# Nanobody changes against haloarchaeal HPr

The target was the phosphocarrier protein HPr from Halobacteria: MERTVTVVPEDGLHARPASKFVETANKFDADVQLGRADEDDLVPAASMLAVTGLGVGHDESVRLVAEGDDAEAALDALEDILSTPEAKQ

The starting nanobody, numbered sequentially along its chain, was: QVQLVESGGGMVQPGGSLRLSCAASGFTFSEYSMSWVRRAPGKGPEWVSYINYNGRKILYADSVKGRFTISRDNAKNTLYLQMNSLKPEDTALYYCAREPSLDDFEFYWGQGTQVTVSS

Predicted structure:
Amino acid sequence: MERTVTVVPEDGLHARPASKFVETANKFDADVQLGRADEDDLVPAASMLAVTGLGVGHDESVRLVAEGDDAEAALDALEDILSTPEAKQ
Amino acid sequence: QVQLVESGGGMVQPGGSLRLSCAASGFTFSEYSMSWVRRAPGKGPEWVSYINYNGRKILYADSVKGRFTISRDNAKNTLYLQMNSLKPEDTALYYCAREPSLDDFEFYWGQGTQVTVSS
Repeated sequence: MERTVTVVPEDGLHARPASKFVETANKFDADVQLGRADEDDLVPAASMLAVTGLGVGHDESVRLVAEGDDAEAALDALEDILSTPEAKQ
Repeated sequence: QVQLVESGGGMVQPGGSLRLSCAASGFTFSEYSMSWVRRAPGKGPEWVSYINYNGRKILYADSVKGRFTISRDNAKNTLYLQMNSLKPEDTALYYCAREPSLDDFEFYWGQGTQVTVSS
């Protein structure tokens, strides 16, 4: 199951938005990976260092890939985090 | 204060093996997930492998799967990376890193240990 999401938080996938994203991904049983939308390489959502190492900024897009029984719920939660301004989270 | 000291790097020929160690102090090592990160010449940092606090969740970058093995010994406060079937592309400065948390965005890593793979 796959989605492409534009990152709305002003910090991009760094600092608090990245920490919230990773913590949320770890609440689900699904295996969640992500990568830059224009690249094939994926990293695990479980690692803060892997996520922040992508270097994704505000208004850039990511590809989310999830597998598992709760994959859709995981993607819904993660997309919500990425699509919501940091101040409303 | 958090200290991470990497060792075990060196120069090897392609196909060789090295075992990296990381001695941790200044925090409760057994409560933190850990990663290895590498920086190749002229490139930014690249995440390599992850192990959670109790060692039950282990992840690898696709480029190292099947060749590298991360492990930890919480009694010795030590993180390890066994690197087999080394390739020239693995040449980099390798850092041991403590995974940040929700309330602490600071990255902690050591000085790194150099791994050089060349004919």

All structures and binding outcomes here were predicted by computer, not measured.

## D103G

D103G — predicted call: better. The starting binder had no reliable placement on HPr, whereas this mutant docked with CDR3 G103 just grazing target S19. Losing a negative charge may have helped near an acidic target, as may glycine's flexibility. The mutant became the parent sequence.

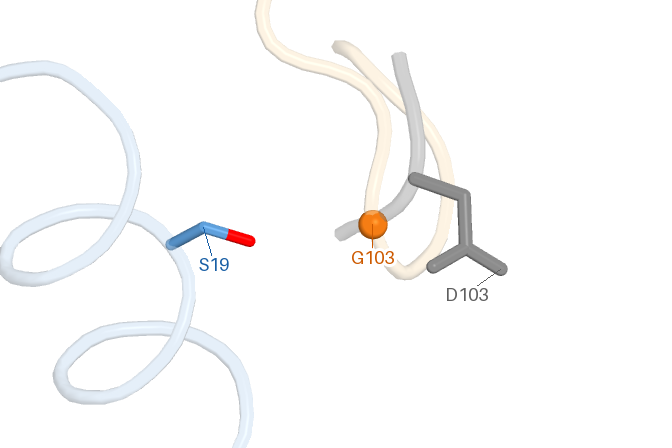
D103G beside target S19, with the old side chain gray, the new residue orange and the target blue. In every panel, a dashed line is a polar contact in that particular model; the discussion ignores those that don't recur across predictions.

## S33H, K57T and F107I

Following S33H, K57T and F107I, the modelled complex showed greatly improved binding. In CDR1, H33 hydrogen-bonded to target N26, where serine had no stable partner. In CDR2, K57 had only brushed target N26 and A46, while T57 packed against and hydrogen-bonded to target D31. In CDR3, I107 kept phenylalanine's contacts with target M48 and L49 but lost T52.

The binder also shifted, bringing its W47, Y50 and L59 onto target V43, P44 and Q33, respectively, and giving up several CDR3 contacts. No single change could be credited, and all three were carried forward.

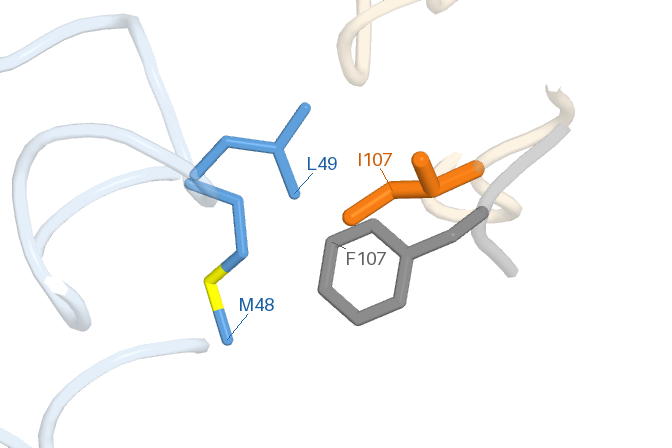
F107I near target M48 and L49, with the old binder superimposed on the new pose.

## H33N, L59R and E99W

Together, H33N, L59R and E99W were expected to weaken binding severely. No dependable complex emerged. In the parent sequence, H33 bonded to target N26, and CDR2 L59 lay against target Q33, V43 and P44. CDR3 E99 hydrogen-bonded to target S47 and the M48 backbone, an acceptor role that tryptophan probably could not fill. The changes were dropped.

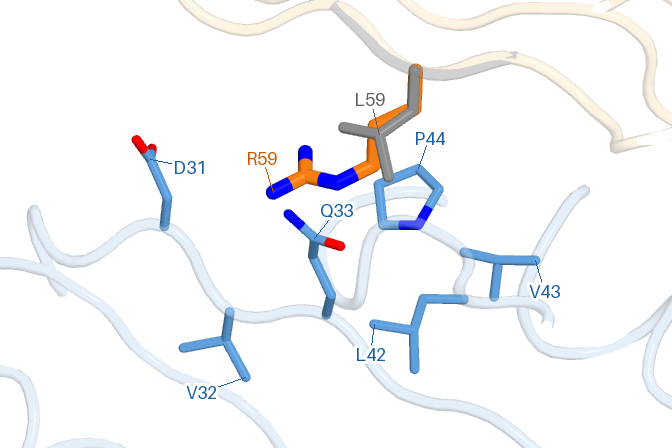
L59R overlaid on the earlier pose, with target D31, V32, Q33, L42, V43 and P44.

## Y32F, H33N and F105R

Against the parent sequence, the Y32F, H33N and F105R mutant was judged about equivalent in predicted binding. CDR1 position 32 made no lasting contact either way. N33 lost the hydrogen bond to target N26, while CDR3 R105 replaced packing against target E23 with a salt bridge. Either the hydrogen bond was dispensable or gains elsewhere offset its loss. The mutant was not adopted.

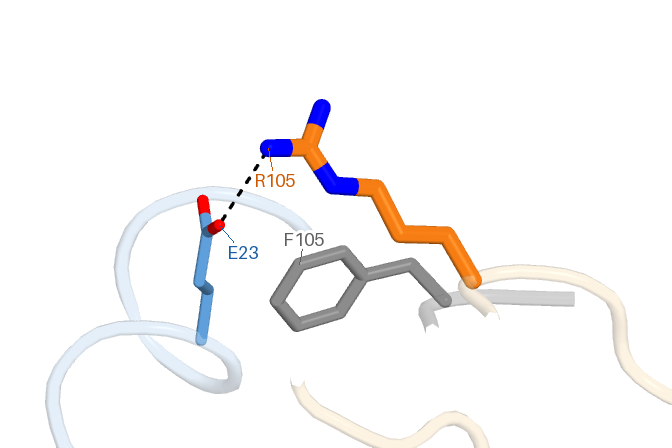
F105R beside target E23.

## H33Y

H33Y sharply weakened predicted binding. Histidine had bonded to target N26, and with tyrosine the binder found no clear docking position. Since asparagine had been tolerated in the preceding mutant, the larger ring may simply not have fitted. H33 stayed.

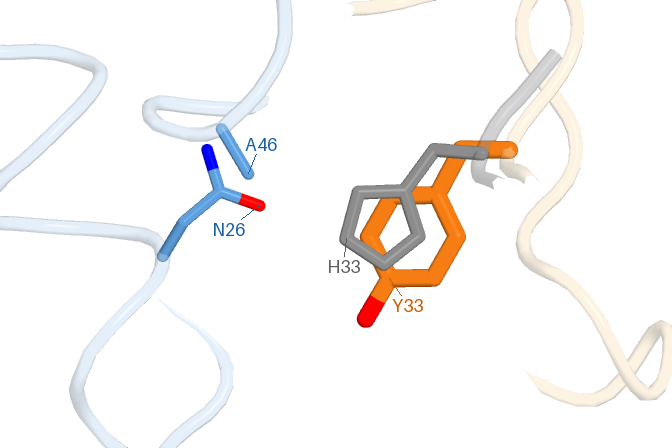
H33Y with target N26 and A46.

## Y50H

On this prediction, Y50H would make binding weaker. CDR2 Y50 had covered target loop residues P44, A46 and S47, and histidine kept only P44 and S47. The smaller, more polar ring probably covered this loop less well, and Y50 was retained.

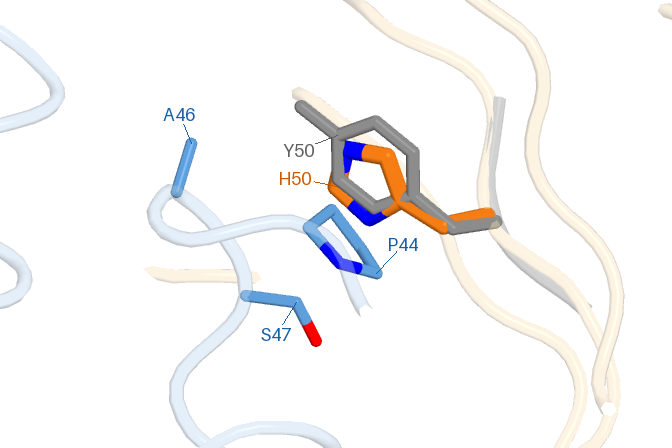
Y50H against target P44, A46 and S47.

## Y50V, L59M and E99K

Y50V, L59M and E99K — predicted call: far worse. The binder could no longer be placed reliably. All three original residues had gripped the target stretch from V43 to L49. Valine removed a broad ring, methionine changed a compact side chain for a flexible one, and lysine could not accept glutamate's hydrogen bonds. Any of these may have contributed, and none was kept.

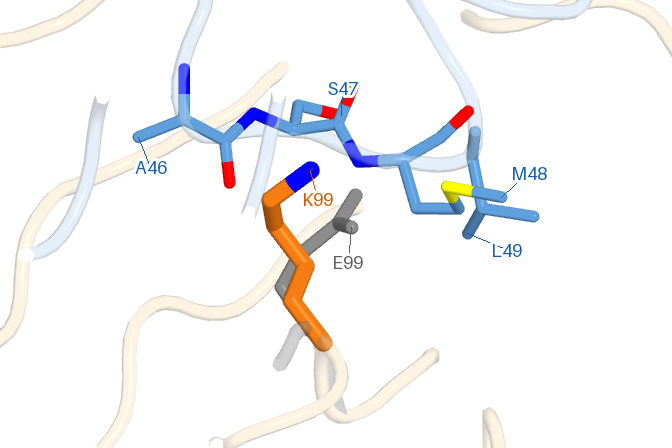
E99K overlaid on the earlier pose, with target A46, S47, M48 and L49.

## S35R, S101G and F105P

Following S35R, S101G and F105P, computed binding was badly impaired, with no convincing complex. CDR1 S35 had lightly touched target S47 and L49, while in CDR3 S101 had grazed target N26 and F105 had rested on target E23. Arginine may have crowded the interface, or glycine and proline may have reshaped CDR3. The parent sequence stood.

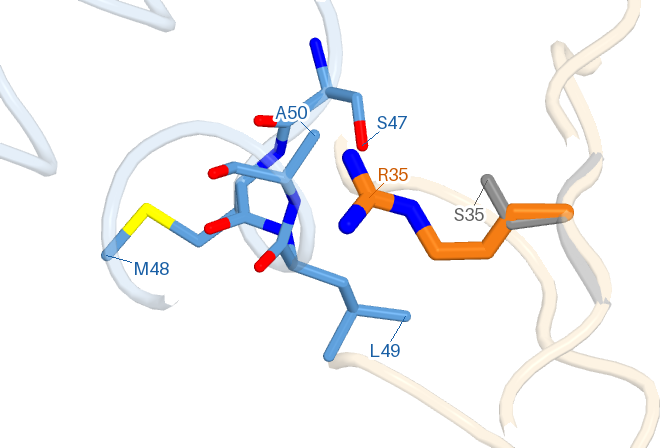
S35R overlaid on the earlier pose, with target S47, M48, L49 and A50.

## S35N

S35N was expected to weaken binding greatly. Although serine made only glancing contact with target S47 and L49, this modest enlargement left no trustworthy docking. That suggested a tight space at binder position 35, and serine was retained.

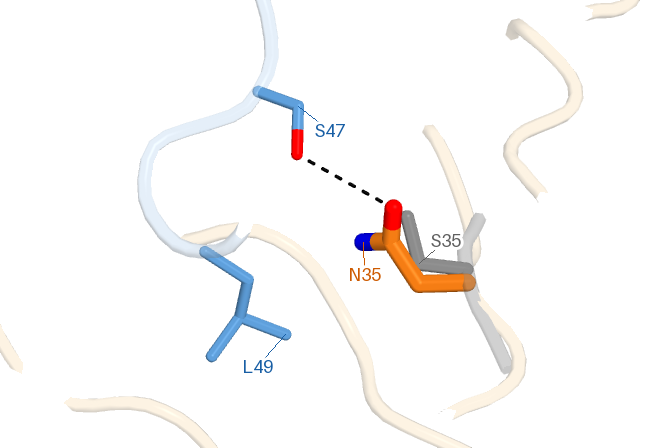
S35N near target S47 and L49.

## P100I, S101N and F105L

The P100I, S101N and F105L mutant was compared with the parent sequence, and its predicted binding was judged better. Within CDR3, P100 had contacted target M48, while I100 reached both V22 and M48, plausibly extending the hydrophobic contact. N101 skimmed target E23 as well as N26, and L105 preserved the packing against E23.

Elsewhere, binder L102 gained contacts with target E23 and N26, and framework W47 with target L49. The three changes entered the parent sequence together.

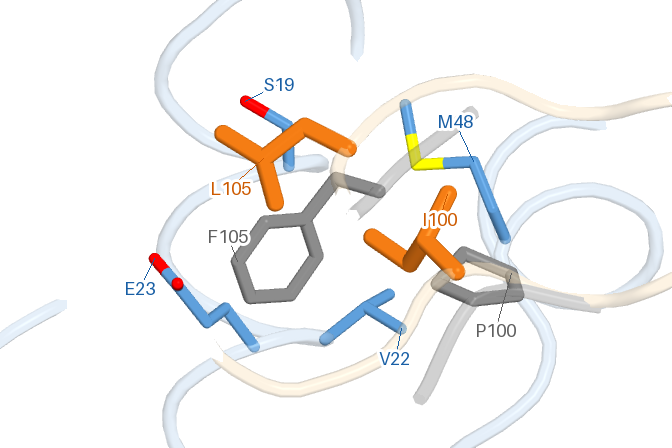
P100I and F105L with target S19, V22, E23 and M48.

## S35H, I100W and G103R

S35H, I100W and G103R greatly weakened modelled binding and left the binder's placement uncertain. Each added bulk: at position 35 beside target S47 and L49, at 100 against target V22 and M48, and at 103, where glycine's backbone had hydrogen-bonded to target E23. Crowding was a plausible cause, though its site was unresolved. The mutant was discarded.

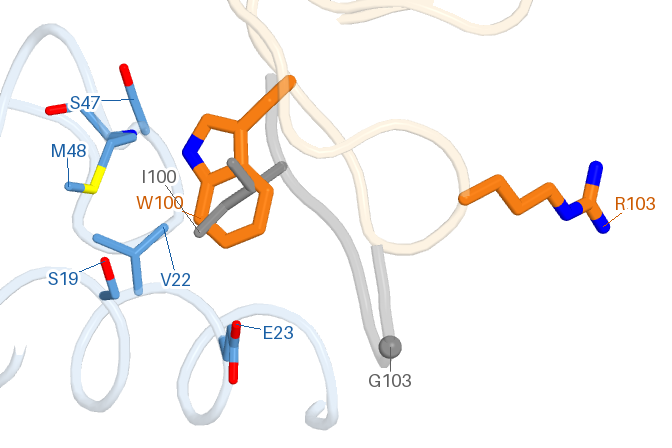
I100W and G103R with target S19, V22, E23, S47 and M48.

## A97Y

On this prediction, A97Y would make binding much weaker. At the base of CDR3, alanine had scarcely reached target L49. Tyrosine packed against it, as did binder P45, but binder I107 lost L49 and L102 lost target E23 and N26. The ring apparently won its contact by displacing the rest of the loop. A97 stayed.

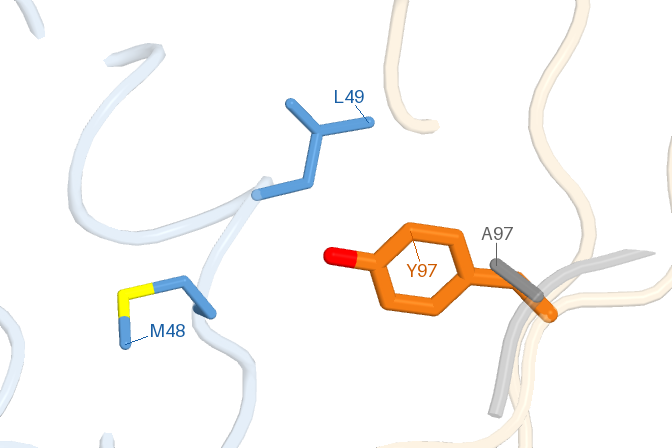
A97Y beside target M48 and L49.

## H33R, I100P and L102P

H33R, I100P and L102P — predicted call: far worse. R33 lost the hydrogen bond to target N26, and P100 gave up target V22 and M48. L102 had spanned target E23, N26 and K27, whereas proline held only N26. The thinner contact along this target helix probably explained the decline, and the changes were rejected.

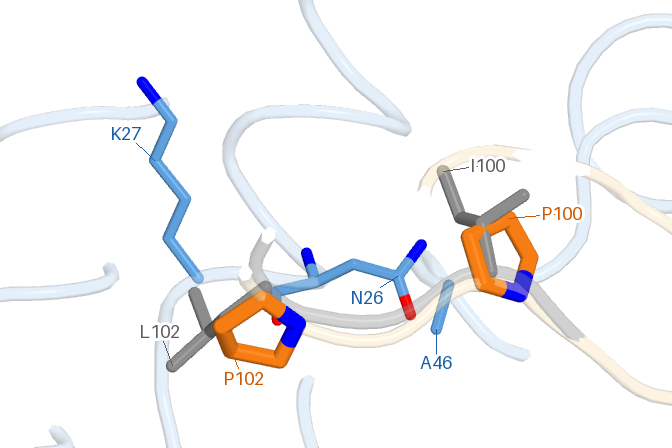
I100P and L102P near target N26, K27 and A46, with the old binder superimposed on the new pose.

## A97E

Following A97E, the complex showed heavily impaired binding in the prediction. Glutamate exchanged alanine's faint contact with target L49 for one with S47. Binder N52 gained a hydrogen bond to target D31, among other new contacts, but the bonds from H33 to target N26 and from E99 to the target M48 backbone disappeared. Taken with A97Y, this suggested that larger residues here disturbed the interface, whether charged or not. Alanine was kept.

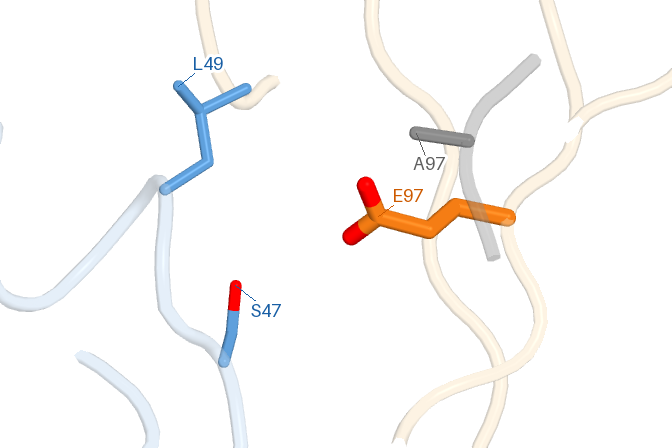
A97E near target S47 and L49.

## L102H

L102H was expected to weaken binding. Leucine had lain across target E23, N26 and K27, but histidine retained only K27, and the neighbouring G103 backbone lost its bond to target E23. Leucine probably fitted better against the carbon portions of these polar side chains, and it remained in the parent sequence.

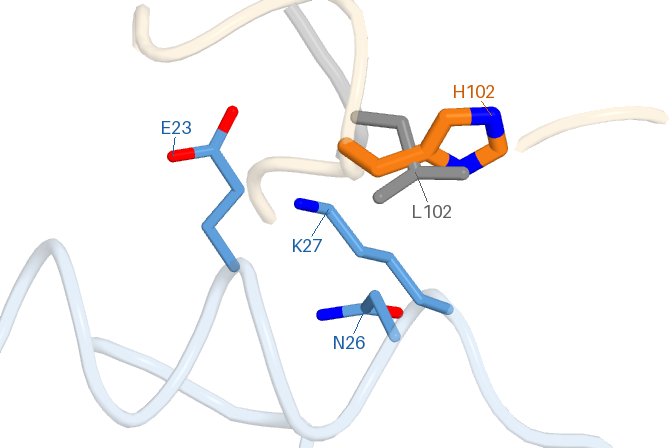
L102H with target E23, N26 and K27.

## I100T

The I100T mutant was judged far worse than the parent sequence in predicted binding. Isoleucine's packing against target V22 and M48 dwindled to marginal contact, and binder L102 and G103 both lost their hold on target E23. Smaller and more polar, threonine seemed unable to anchor CDR3 on this hydrophobic patch. I100 stayed.

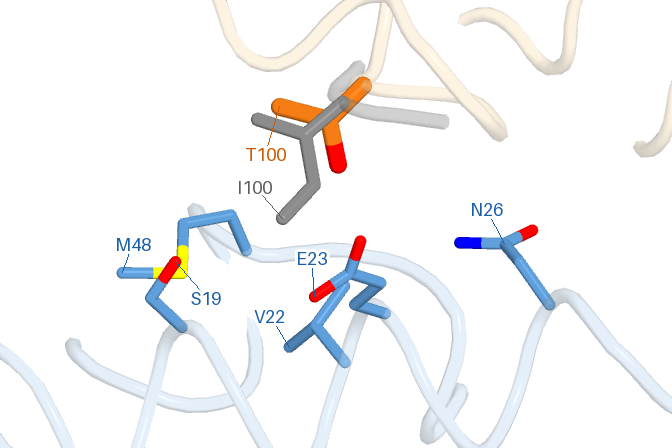
I100T with target S19, V22, E23, N26 and M48.

## H33F, I100P and L102A

H33F, I100P and L102A strongly weakened computed binding, and no well-defined complex remained. Phenylalanine could not reproduce histidine's hydrogen bond to target N26, while proline and alanine offered less surface to target V22, M48, E23 and K27. These likely costs could not be separated, and the parent sequence was unchanged.

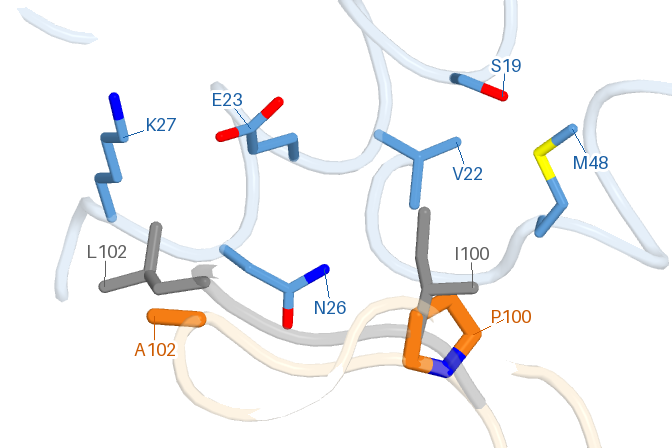
I100P and L102A with target S19, V22, E23, N26, K27 and M48.

## Resulting sequence

The best design carried S33H, K57T, P100I, S101N, D103G, F105L and F107I. It had a confidently modelled interface and was predicted to bind far better than the start.

Its sequence was: QVQLVESGGGMVQPGGSLRLSCAASGFTFSEYHMSWVRRAPGKGPEWVSYINYNGRTILYADSVKGRFTISRDNAKNTLYLQMNSLKPEDTALYYCAREINLGDLEIYWGQGTQVTVSS

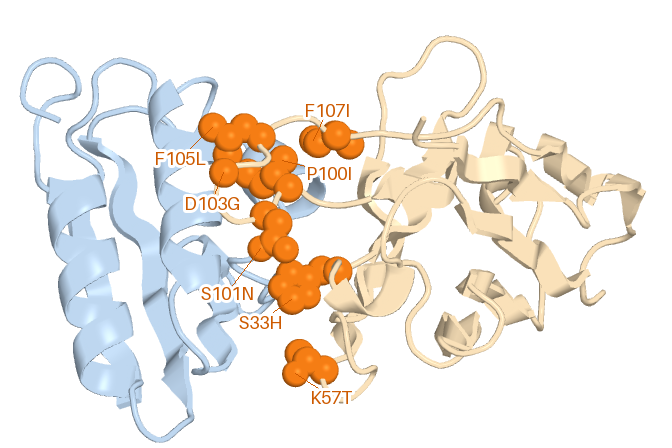
The whole complex, with the target pale blue, the binder pale orange and side chains that differ from the start as orange spheres.

## What HPr wants from a binder

The predictions favored hydrophobic cover for target V22, M48 and L49, supplied by binder I100 and I107 with framework V37 and W47. Beside that patch, they favored a glutamate at 99 bonding to target S47 and the M48 backbone, with a broad aromatic at 50 and leucine at 59 around target P44.

Along the target's E23–K27 helix, the preferred design had aliphatic residues at 102 and 105, glycine at 103 and a compact hydrogen-bonding residue at 33. Threonine at 57 sat against target D31. Several of these preferences rested only on combined changes.

The predictions argued against enlarging binder S35 or A97, putting a side chain bulkier than histidine at 33, or making 100 or 102 polar. Small residues that hardly touched the target did not necessarily mark free space.